Biochemist: The target is a DUF2958 domain-containing protein from Streptomycetaceae, possibly just one domain of it. The site mixes aromatic and aliphatic side chains with many carboxylates, so a binder has to cover greasy surface without stranding charges away from water.

The target sequence: MRTRPPEIHRELRGHAFYPPEQDLAAIPPLYGTDHQPAENAIVHLRYVAPWGEWYITELDPDTGEAFGWAALGDDTTQGEWGYIDLPALESFASGPDQLVRRDLHHQPVPARDCLPHGRSR

The starting minibinder: SNAEIREAVLARLAASLRLHKKRRDERTSDEAGESMMEQTVGVLVKNGLTEDEARRAVRRVRDRVAAE

Structural biologist: All the structures and outcomes here come from a prediction model, and real binding may differ. The binder's first helix runs from the target's W51 and F92 toward Y83, the following loop lies against the target's Y31, and the second helix meets its L72. Each design is compared with the incumbent, the best so far.

Biochemist: What happens with A8E/R23F in the binder's first helix?

Structural biologist: Predicted binding stays about level, so the start remains the incumbent. A8 sits against the target's W51, F92 and Q98, whereas glutamate keeps only F92. F23 trades a salt bridge with the target's E65 for packing that extends to L30 and Y31. Gains and losses may cancel.

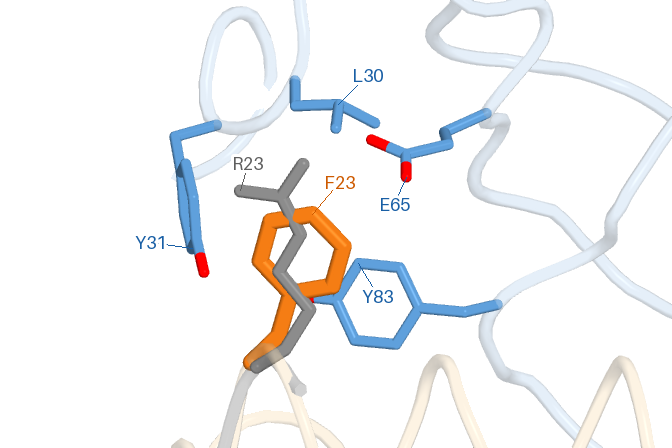
R23F beside the target's L30, Y31, E65 and Y83, with the old side chain gray, the new one orange and target residues blue. Only one of the repeated predictions is pictured each time, with dashes for its possible hydrogen bonds; a bond that most other predictions lack is treated as absent in the text.

Biochemist: And R12F/V58A?

Structural biologist: The pair is predicted to improve binding and becomes the incumbent. In the first helix, R12 lay against the target's W51, L72 and F92, a greasy setting for a charge. Phenylalanine keeps those and adds W54 and L89. That probably explains the gain, since position 58 in the third helix has no lasting target contact, though the swaps aren't separated.

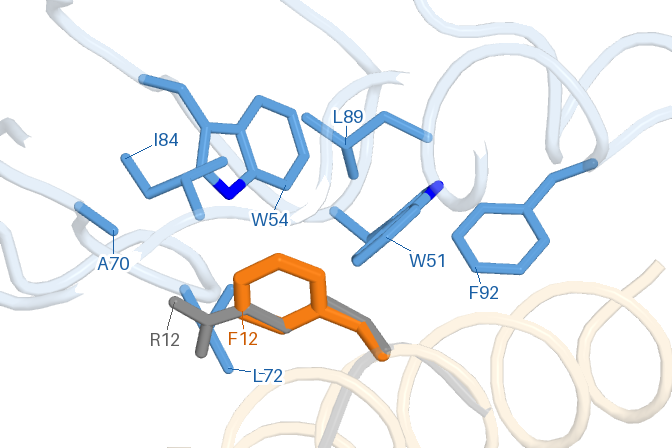
R12F among the target's W51, W54, L72, L89 and F92.

Biochemist: What about R27Q, in the binder's loop?

Structural biologist: It makes little predicted difference and isn't kept. Glutamine gives up arginine's salt bridge to the target's E58, but still lies on Y31 and F67 and hydrogen-bonds to D34. A neutral polar group can apparently serve here.

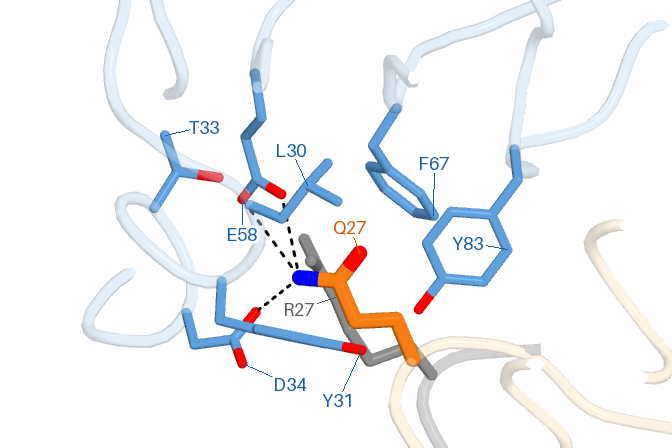
R27Q near the target's Y31, D34, E58 and F67.

Biochemist: Suppose the ring at position 12 gains a hydroxyl, F12Y?

Structural biologist: By the model, binding is about as likely as before, and F12 stays. Tyrosine has the same neighbours and adds a hydrogen bond to the target's W54, which may only repay the cost of taking the hydroxyl out of water.

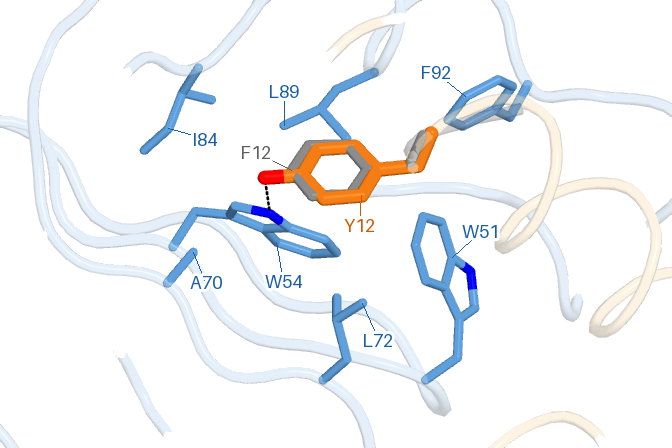
F12Y with the target's W51, W54, L72 and F92.

Biochemist: How does E4Q/A8R fare, early in the first helix?

Structural biologist: It is predicted to bind more weakly and is dropped. Q4 removes a negative charge near the target's D97, and both new side chains hydrogen-bond to its S94. However, the binder's S1, I5 and E7 lose their links to D97 or Q98, and positions 4 and 8 also leave Q98. The new bonds seem a poor exchange.

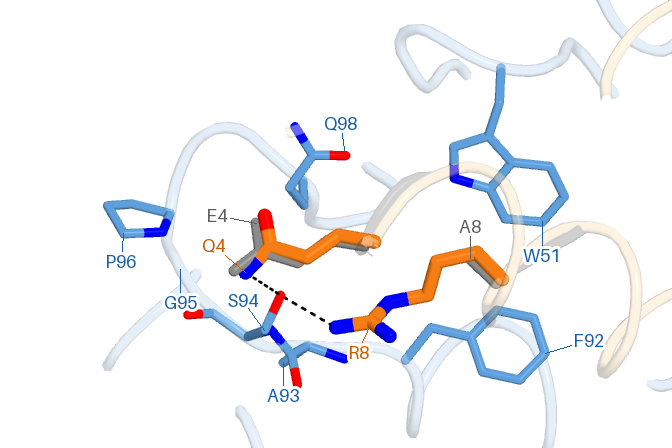
E4Q/A8R beside the target's W51, F92, A93, S94 and Q98.

Biochemist: What does R23K do?

Structural biologist: Lysine is predicted to bind more tightly, giving a new incumbent. Like arginine, it forms a salt bridge with the target's E65 and rests on Y83. A cation on a long stem suits that pairing, but the contacts don't reveal why lysine is preferred.

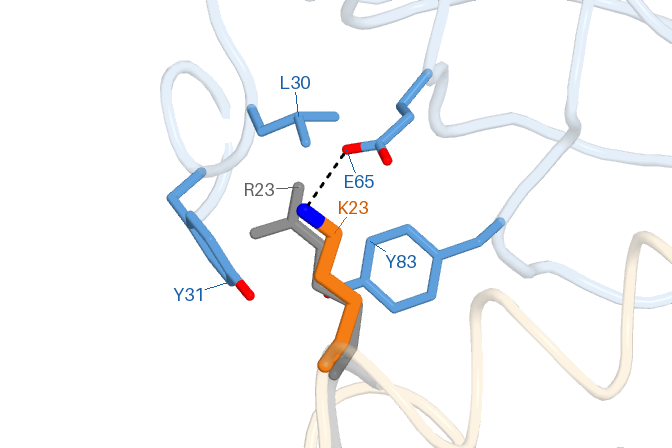
R23K near the target's E65 and Y83.

Biochemist: And removing a side chain altogether, with F12G?

Structural biologist: That is predicted to impair binding, so phenylalanine remains. Glycine only grazes the target's W51 and F92 and leaves W54, L72 and L89 behind, while the binder's I5 also comes off W51. The hydrophobic pocket is presumably left unfilled, and glycine may loosen the helix too.

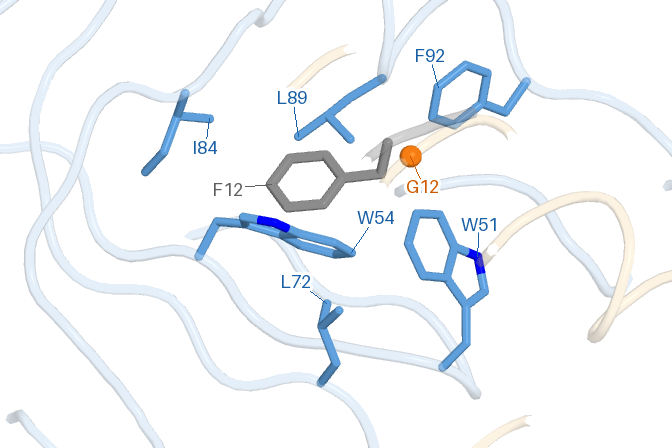
F12G amid the target's W51, W54, L72, L89 and F92.

Biochemist: What comes of L19A/R27K?

Structural biologist: This design is less likely to bind, by the model, and is set aside. In the first helix, L19 spans the target's E65, Y83, I84 and D85, but alanine reaches only Y83. K27 preserves the salt bridges to D34 and E58, so I suspect the lost leucine bulk, without being able to isolate it.

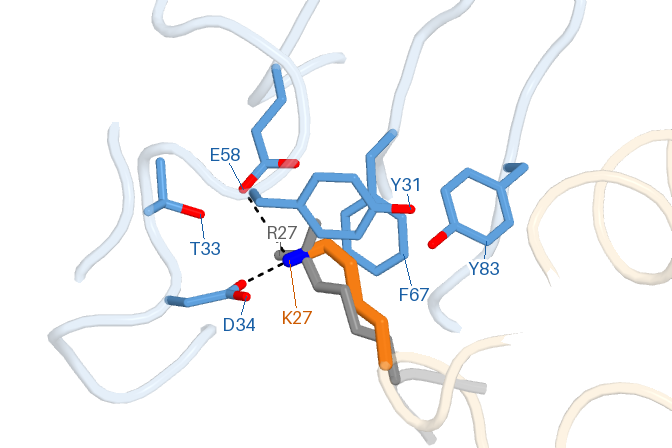
R27K near the target's Y31, D34, E58, F67 and Y83.

Biochemist: What about D30E, in the binder's second helix?

Structural biologist: Predicted binding is essentially unchanged, and the incumbent stands. Neither acid holds a contact with the target. Nearby, the binder's T28 picks up the target's F67 while R27 loses its salt bridge to D34, with no evident net effect.

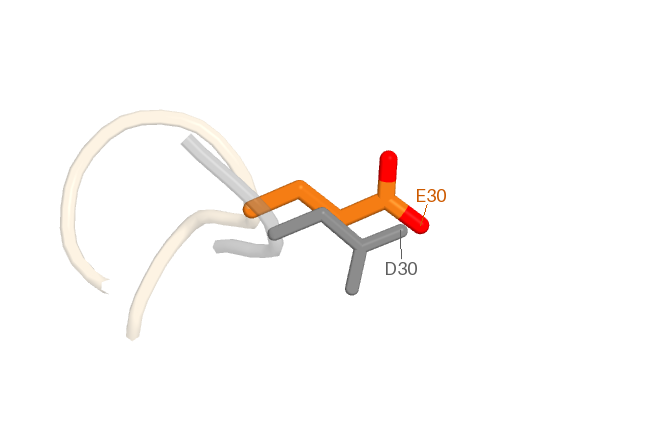
D30E, with no target residue close enough to be drawn.

Biochemist: And S16T, back in the first helix?

Structural biologist: The swap is predicted to improve binding, and it is carried forward. Serine and threonine both just brush the target's Y83, so direct contact doesn't explain it. Elsewhere, the binder's F12 gains I84 as L19 loses it, R27 gains Y83, and the second helix sheds some contact with Q78 and E80. The extra methyl may subtly reseat the binder.

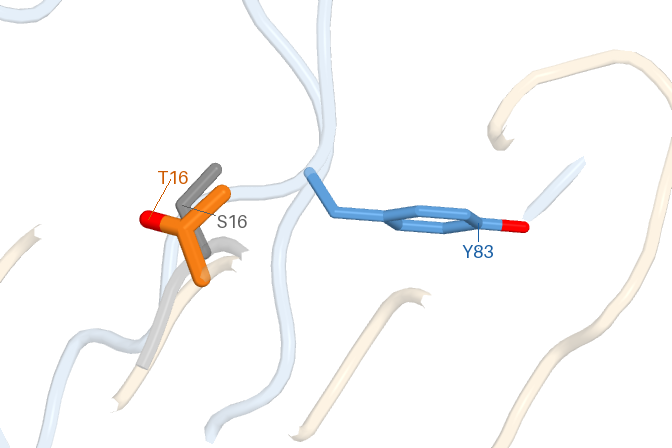
S16T next to the target's Y83.

Biochemist: How about F12Y/L19R?

Structural biologist: It is predicted to bind far more weakly and is discarded. Y12 again hydrogen-bonds to the target's W54, though it misses I84. R19 forms a salt bridge with E65 but leaves D85, and the binder's K22 loses its own bridge to E65. Tyrosine alone was tolerated in an earlier incumbent, which points toward arginine, perhaps because it competes with K22 and K23 for one carboxylate.

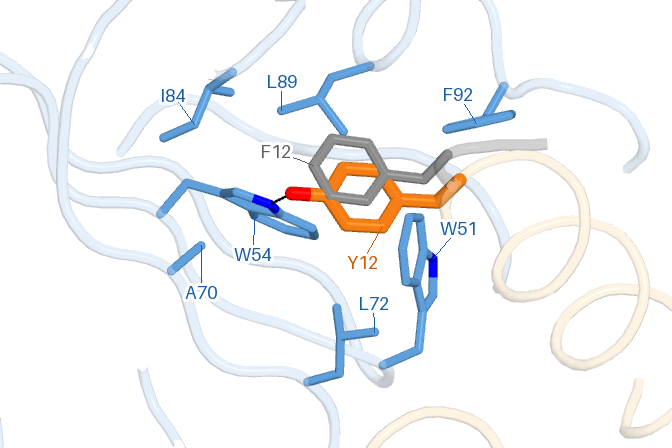
F12Y beside the target's W51, W54, L72, I84 and F92.

Biochemist: What happens to the loop with D25E/R27N?

Structural biologist: The pair is predicted to impair binding severely, so neither swap is kept. D25 hydrogen-bonded to the target's Y31 and Y83, while R27 lay across its aromatic rings and paired with D34 and E58. Neither replacement holds on to the target, and the binder's T28 leaves Y83 too. Charge alone evidently isn't enough at 25, so reach may matter, though the blame could be shared.

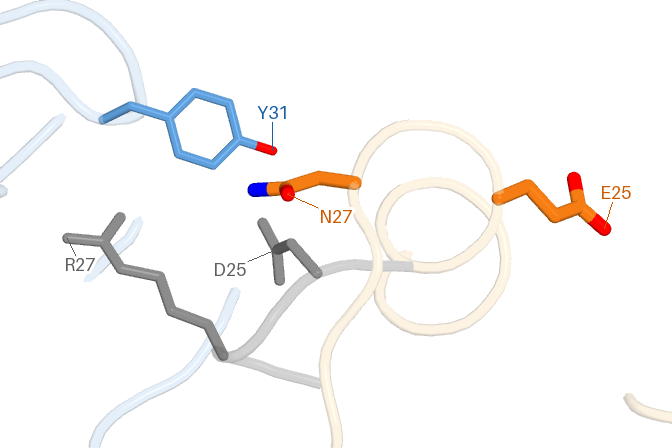
D25E/R27N near the target's Y31, with the old binder laid onto the new pose.

Biochemist: And E4K/V9A, in the first helix?

Structural biologist: The model expects about the same binding, and the incumbent is retained. K4 ends the like-charge pairing with the target's D97 but forms no salt bridge, and it loses G95 and the backbone hydrogen bond to Q98. A9 hardly reaches W51, which valine rested on. Any electrostatic relief may be offset by those losses.

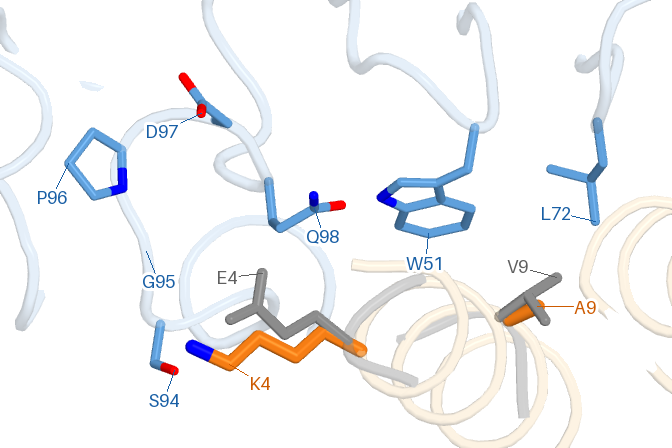
E4K/V9A near the target's W51, G95, D97 and Q98.

Biochemist: What does E26M do in the loop?

Structural biologist: Methionine is predicted to weaken binding, so glutamate stays. E26 lies on the target's Y31, close to the similarly charged D34. M26 removes that possible repulsion but has no lasting target contact. Keeping the loop against Y31 may be worth more than relieving the charge.

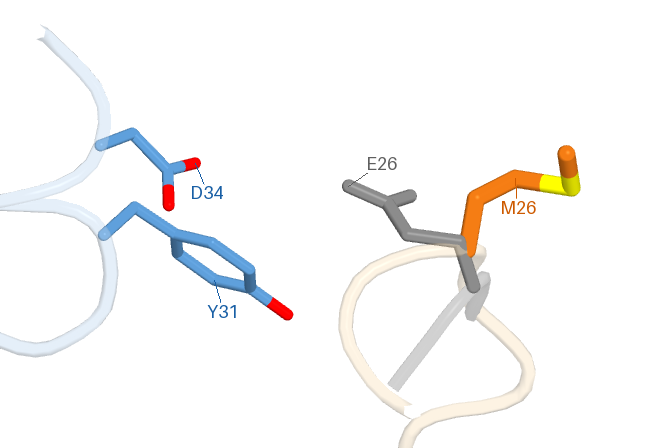
E26M beside the target's Y31 and D34.

Biochemist: And L19M?

Structural biologist: There is no appreciable change in predicted binding, and leucine is kept. Methionine covers the target's E65, Y83 and D85 just as leucine does, suggesting that either medium-sized nonpolar side chain fits.

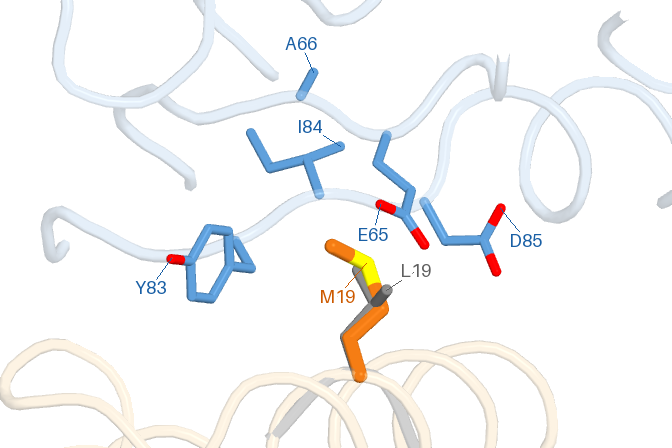
L19M against the target's E65, Y83 and D85.

Biochemist: What about S1T/E4D, at the binder's N terminus?

Structural biologist: By the model it is less likely to bind, and it isn't adopted. T1 retains the backbone hydrogen bond to the target's D97. The shorter D4 keeps its links to Q98 and no longer sits close to D97's charge, but it loses G95. Aspartate is also a poorer helix former, though these modest changes leave the cause uncertain.

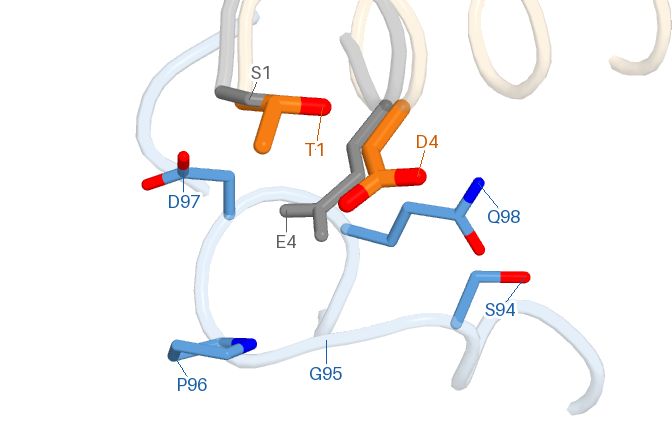
S1T/E4D near the target's G95, D97 and Q98.

Biochemist: How does R27Y/T40S turn out?

Structural biologist: Weaker binding is predicted, so the incumbent holds. Y27 lies on the target's F67, W81 and Y83, but gives up Y31 and the salt bridges to D34 and E58. The binder's D25 also loses Y31. In the second helix, position 40 only skims L72 either way. Since glutamine was tolerated at 27, the loop's departure from Y31 seems a likelier cause than lost charge alone.

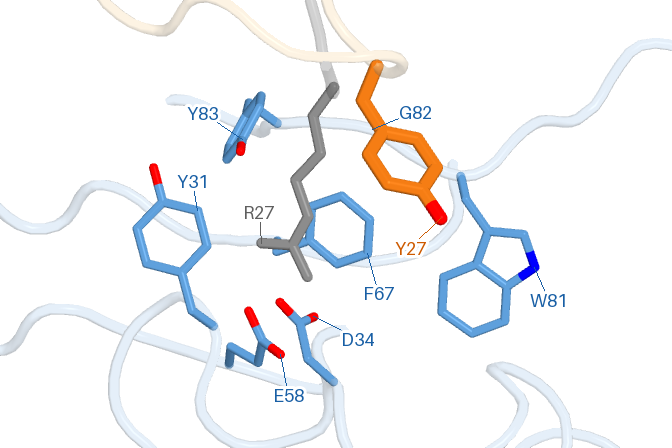
R27Y among the target's Y31, D34, E58, F67, W81 and Y83.

Biochemist: And reversing a loop charge with D25K?

Structural biologist: That is predicted to impair binding and is left out. Aspartate can accept hydrogen bonds from the hydroxyls of the target's Y31 and Y83, and it nestles against both residues. Lysine keeps none of this. As glutamate also lost contact in its paired swap, the position appears to suit a short acceptor.

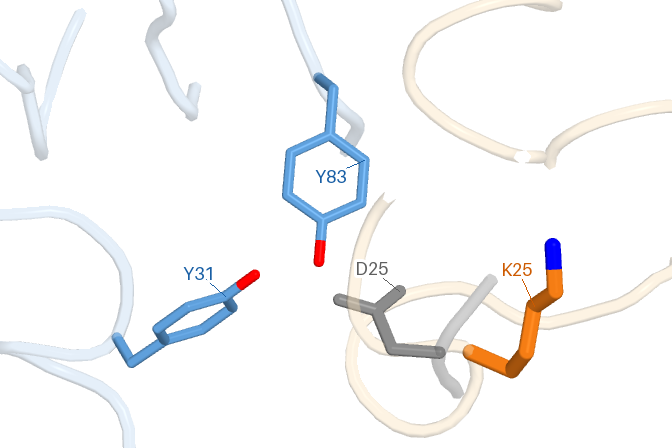
D25K beside the target's Y31 and Y83.

Biochemist: Which design comes out best overall?

Structural biologist: The one carrying R12F/S16T/R23K/V58A. It is predicted to bind far more tightly than the start, and the model is confident about its interface.

Its sequence: SNAEIREAVLAFLAATLRLHKKKRDERTSDEAGESMMEQTVGVLVKNGLTEDEARRAARRVRDRVAAE

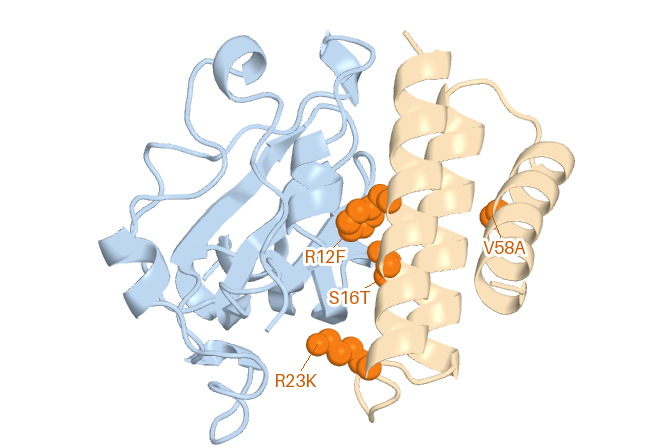
The final complex, with the target pale blue, the binder pale orange and side chains that differ from the start as orange spheres.

Biochemist: So what does this target want from a binder?

Structural biologist: The predictions favor an aromatic ring at binder position 12, in the pocket lined by the target's W51, W54, L72 and F92. They favor leucine or methionine at 19, lysine at 23 facing E65, and threonine over serine at 16, the last two for unclear reasons. In the loop, they favor aspartate at 25 between the target's tyrosines, glutamate at 26, and arginine or glutamine at 27, reaching Y31 and D34. The binder's Q39 and V43 meet L72, but were never varied.

The predictions argue against emptying the pocket or pulling the loop off Y31 and, less firmly because those swaps came in pairs, against alanine or arginine at 19. Removing a like-charge pairing or adding a hydrogen bond brings no predicted gain here when existing packing is given up for it.